Fitting a nanobody to a ferredoxin-type protein

The surface this nanobody covers, on a 4Fe-4S ferredoxin-type domain-containing protein, is made largely of loops, bordered by short stretches of helix and strand. It mixes aromatic and small nonpolar side chains with cysteines and charged residues, many of them acidic.

Each step makes one or more substitutions in the running best, the best design found so far. All structures, and all judgments of whether binding rises or falls, are computed rather than measured.

The target sequence: MRVDGTFIGVQVDDAAAQDGAIAAKLTEVCPVDIFADAGGTVQVVEGNVDECVLCRLCMDATPAGTVTILKLYDDEATLA

The starting nanobody: QVQLQESGGGLVQPGGSLTLSCAASGYTIYDYLNGWFRQAPGKENEGVAAIRSYSDRATYADSVKGRFTISRDNAKDTVYLRMNSLKPEDTAIYYCASWYRDYEEYRIIDYWGQGTQVTVSS

Numbering is sequential along each chain and follows no antibody scheme.

The first step is Y106->R in the binder's CDR3 loop. The tyrosine lies against target T6, F7, L72 and Y73 and hydrogen-bonds to the T6 backbone. The calculation disfavors the substitution, and the starting design stays. The variant cannot be placed reliably, but a flexible, charged side chain is probably a poor substitute for a ring on this largely nonpolar patch.

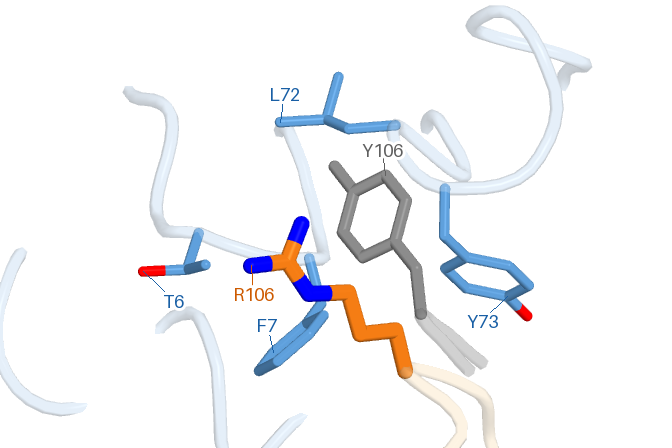
Y106->R beside target T6, F7, L72 and Y73, with the old side chain gray, the new one orange and target residues blue. In every panel, a dashed line is a polar contact in that particular model; the text goes by what most predictions agree on, which may be fewer bonds.

Next is W99->G, also in CDR3, where the tryptophan touches target V53 and hydrogen-bonds to its backbone. The modelled interface improves, making this the running best. Glycine has no lasting contact, but the binder shifts: its A50 meets target P31, its R52 pairs with target D33, and its R57 bonds to the backbone of target T27. Binder E44 also moves away from the like-charged target D60. Removing the bulky ring may let the whole nanobody settle more comfortably.

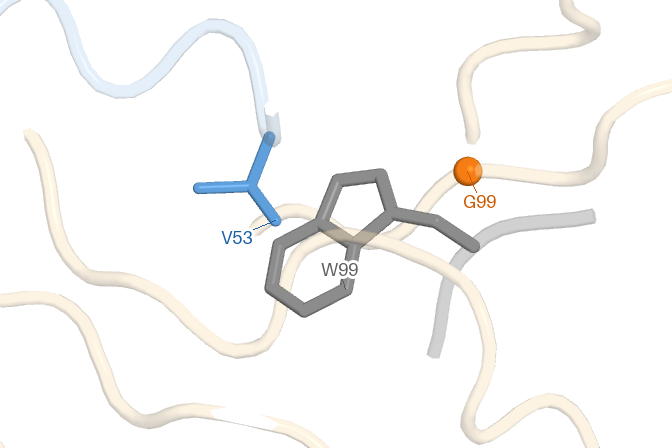
W99->G beside target V53.

Step three combines Y54->G in CDR2 with E105->Y and D110->E in CDR3. The aspartate grazes target L54, and the other two have no steady contact. Predicted affinity is higher, and all three are carried forward. Only E110 engages the target, resting on L54 and forming a salt bridge with K71. Its extra methylene plausibly supplies the reach, though the credit cannot be divided among the three.

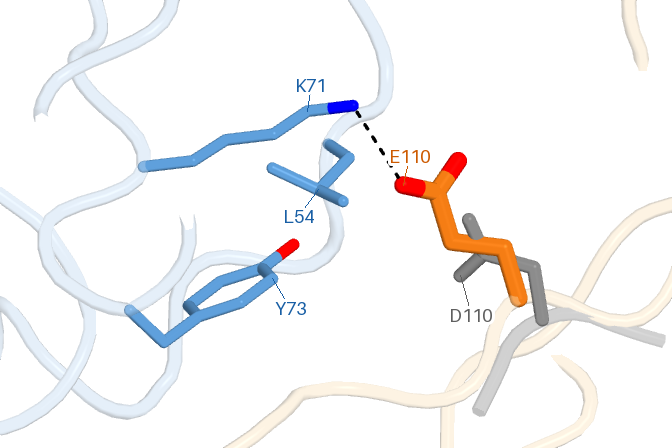
D110->E beside target L54, K71 and Y73.

Step four, A50->I, enlarges a CDR2 residue that sits against target P31 and C55. This is predicted to destabilize the complex and is dropped. Isoleucine keeps both contacts, but despite a new contact elsewhere, binder F37 leaves target R56 and hydrogen bonds to target D60 and T27 disappear. The added bulk seems to nudge neighbors out of position.

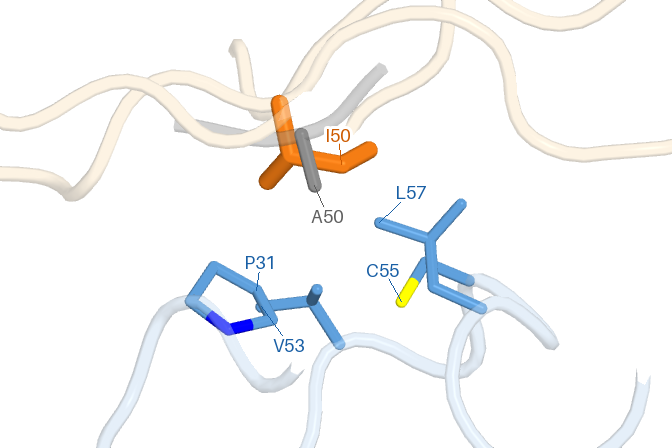
A50->I among target P31, V53, C55 and L57.

Step five is R57->F in CDR2. The arginine lies on target P31, forms a salt bridge with D33 and hydrogen-bonds to the backbone of T27 and C30. Predicted affinity is lower, so arginine stays. Phenylalanine keeps only the proline contact, and binder R52 loses its hold on target V32 and E51. The likely problem is that a plain ring offers neither charge nor hydrogen-bond donors.

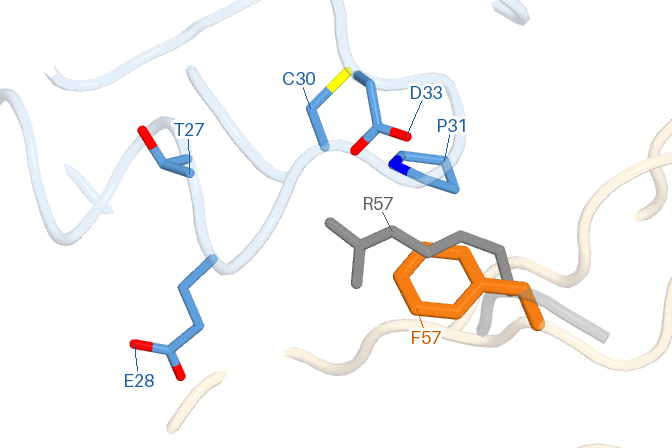
R57->F beside target T27, E28, C30, P31 and D33.

In step six, R107->M replaces a CDR3 arginine that leans on target Y73. The calculation strongly disfavors it, and the running best is unchanged. No dependable bound structure emerges, and that contact alone does not explain so large an effect.

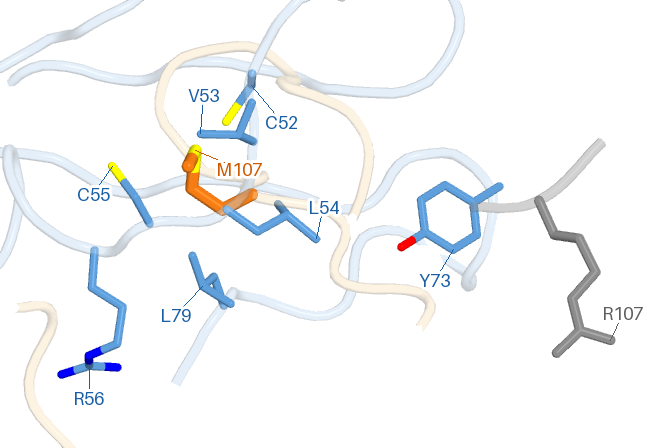
R107->M, laid onto the earlier design's pose, with target residues including L54, R56 and Y73.

Step seven, D102->L, alters a CDR3 aspartate that only brushes target F7. It is predicted to be severely damaging and is discarded. Again the variant's placement is uncertain, and the contacts offer little explanation. The aspartate may help shape the loop.

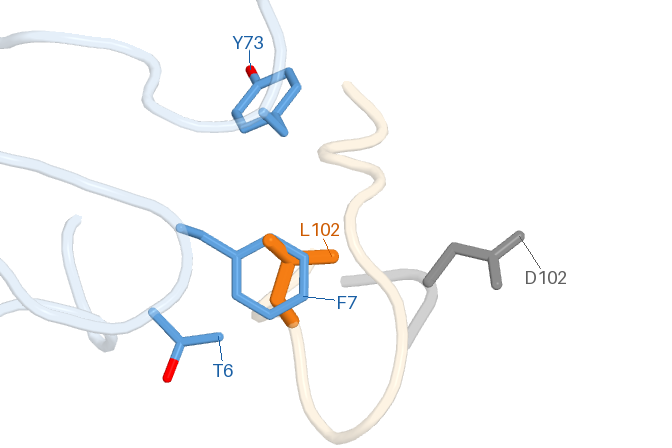
D102->L, laid onto the earlier design's pose, near target T6, F7 and Y73.

Step eight pairs Y30->R in CDR1 with Y106->H. Binder Y30 has no steady contact, while Y106 still covers target T6, F7, L72 and Y73. The modelled interface deteriorates sharply, and neither is kept. R30 finds no partner, histidine merely skims the patch without the backbone hydrogen bond, and binder R101 slips off target F7. The smaller ring may fall short, although position 30 could share the blame.

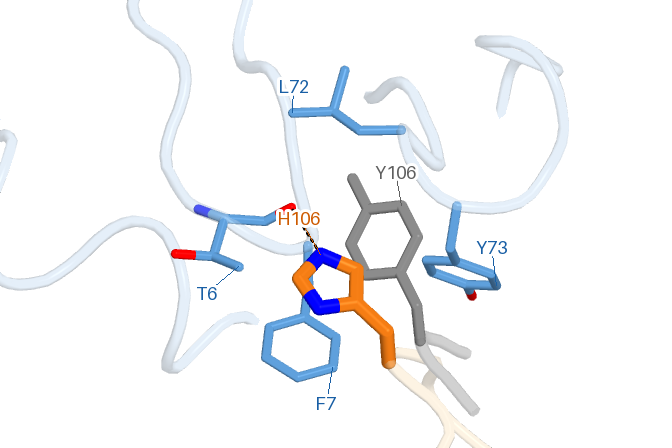
Y106->H beside target T6, F7, L72 and Y73.

Step nine, R57->Y, returns to the arginine that holds target P31, D33 and the nearby backbone. The calculation disfavors the substitution, leaving arginine in place. Tyrosine retains only the P31 contact, and binder R52 loses its salt bridge to target E51. A hydroxyl apparently cannot stand in for arginine's charged, hydrogen-bonding tip.

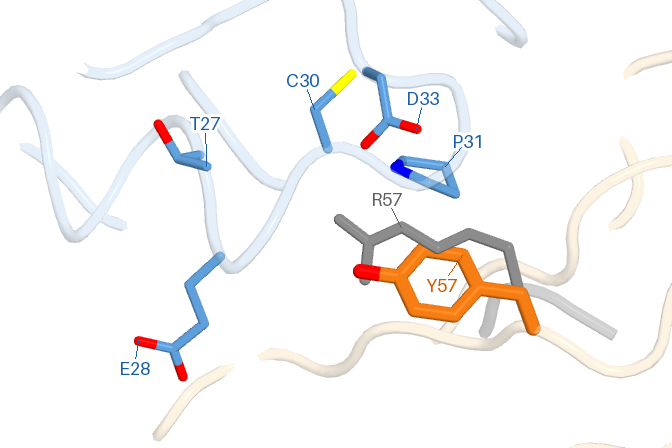
R57->Y beside target T27, E28, C30, P31 and D33.

Step ten makes I29->D in CDR1 and S53->I in CDR2, where neither original residue touches the target consistently. The pair is predicted to be advantageous and joins the running best. The new side chains have no steady contacts either, so the interface does not reveal why, or which one matters.

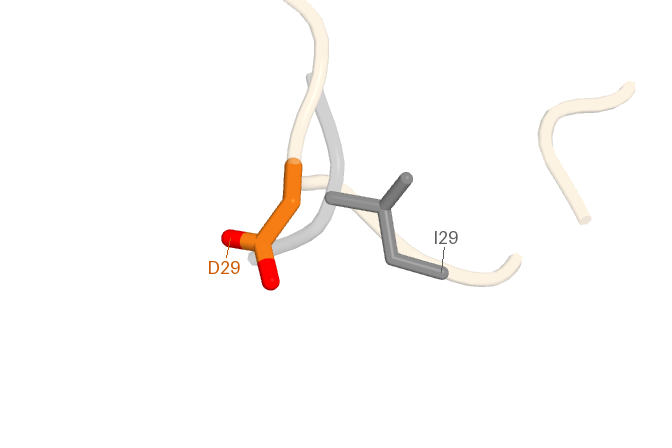
I29->D, with no target residue close enough to be drawn.

Step eleven is R52->G in CDR2. This arginine rests on target V32 and forms salt bridges with D33 and E51. Predicted affinity is higher, and glycine is carried forward. It only grazes target P31 and V32, but the neighboring binder I53 now settles against target E51 and V53. Clearing away the long side chain probably makes room for that fit, and exposed salt bridges are often worth little because water competes for the charges.

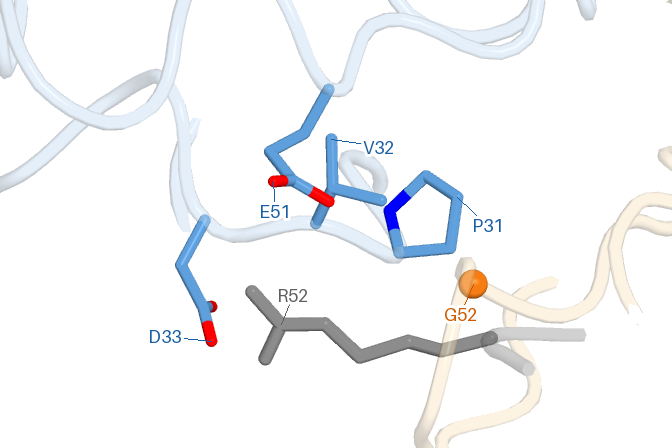
R52->G beside target P31, V32, D33 and E51.

Step twelve, S55->R, changes a CDR2 serine in faint contact with target P31. It is predicted to destabilize the complex and is set aside. The arginine touches target V32 and pairs with D33 and E51, much as binder R52 did, while binder I53 loses contact with target E51. This suggests that close packing is worth more here than added charge pairs.

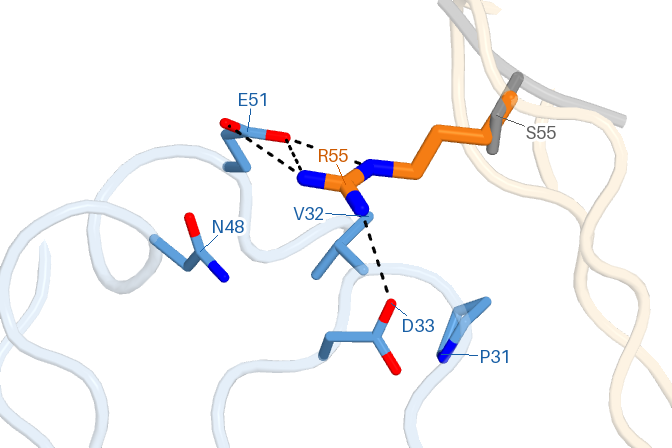
S55->R near target P31, V32, D33, N48 and E51.

Step thirteen is R57->I. By now the arginine hydrogen-bonds to the backbone of target T27, E28 and C30, besides touching P31 and pairing with D33. The modelled interface deteriorates, so the running best stands. Isoleucine scarcely reaches P31 and D33, presumably being too short for the site and unable to replace the polar bonds.

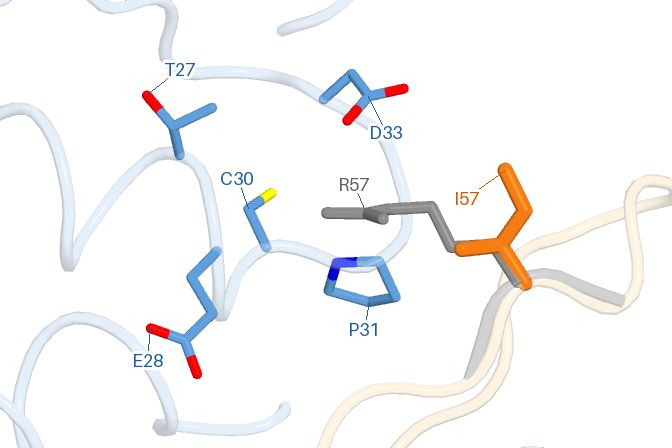
R57->I beside target T27, E28, C30, P31 and D33.

Step fourteen, Y106->W, puts a larger ring where tyrosine spans target T6, F7, L72 and Y73. Predicted affinity is lower, and tyrosine stays. Tryptophan still touches T6 and F7 but gives up L72, Y73 and the backbone hydrogen bond, while binder I53 parts from target E51. The patch seems to suit tyrosine's particular shape and hydroxyl.

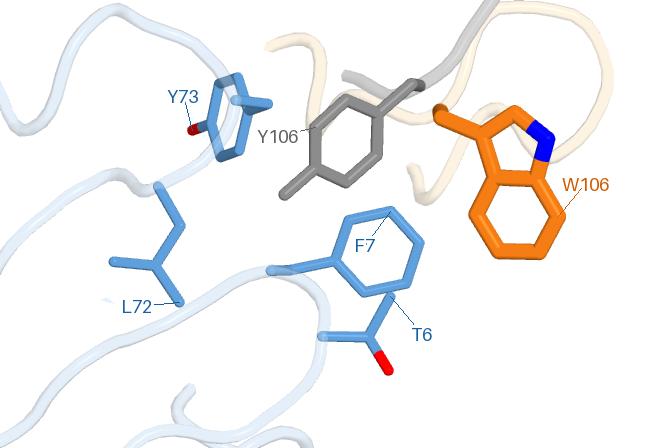
Y106->W beside target T6, F7, L72 and Y73.

In step fifteen, I53->Y replaces the binder isoleucine lying against target E51 and V53. The substitution is predicted to be damaging and is not kept. Tyrosine makes no lasting contact, perhaps because its long, flat ring cannot use the same space.

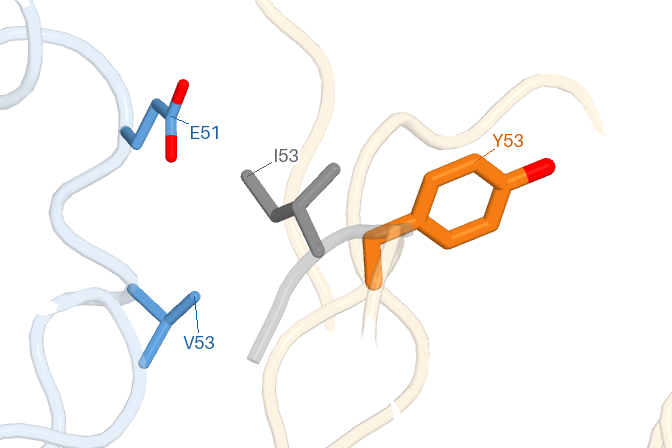
Binder I53->Y near target E51 and V53.

Step sixteen combines I53->V and R57->F. The isoleucine touches target E51 and V53, and the arginine holds target P31, D33 and the adjacent backbone. Predicted affinity is far lower, and both are dropped. The new valine loses steady contact, and phenylalanine keeps only P31. Two footholds probably weaken together, though the valine is never tested alone.

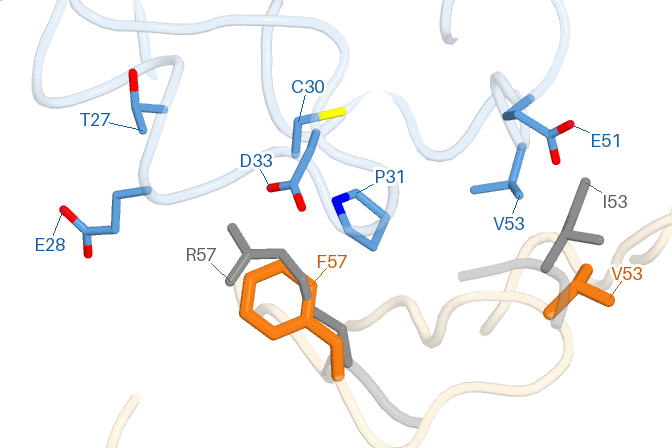
Binder R57->F and I53->V with target T27, E28, C30, P31, D33, E51 and V53.

The best design overall comes from step eleven and carries I29->D, R52->G, S53->I, Y54->G, W99->G, E105->Y and D110->E. The calculation strongly favors it over the start and models its interface with confidence.

Its sequence: QVQLQESGGGLVQPGGSLTLSCAASGYTDYDYLNGWFRQAPGKENEGVAAIGIGSDRATYADSVKGRFTISRDNAKDTVYLRMNSLKPEDTAIYYCASGYRDYEYYRIIEYWGQGTQVTVSS

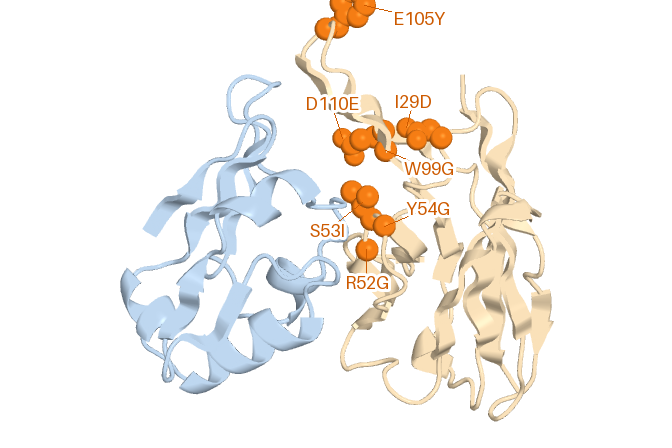
The whole final complex, with the target pale blue, the binder pale orange and side chains that differ from the start as orange spheres.

Against this target, the predictions favor tyrosine at binder position 106, covering the patch around target F7 and Y73 alongside binder R101, Y103 and I108. They also favor arginine at 57, where it can bond to the target backbone and pair with target D33. Isoleucine suits binder position 53, and glutamate at 110 reaches target K71, though its benefit is never isolated. The framework contributes too, with binder F37 against target C55 and R56, and binder D62 and K65 paired with target K25 and E28.

Between these contacts, the predictions favor small binder residues: alanine at 50 and glycine at 52 and 99, even at the cost of existing bonds. They argue against arginine at 55, aromatic or aliphatic replacements at 57, and nonpolar substitutes for binder D102 and R107, which appear to matter far more than their modest contacts suggest.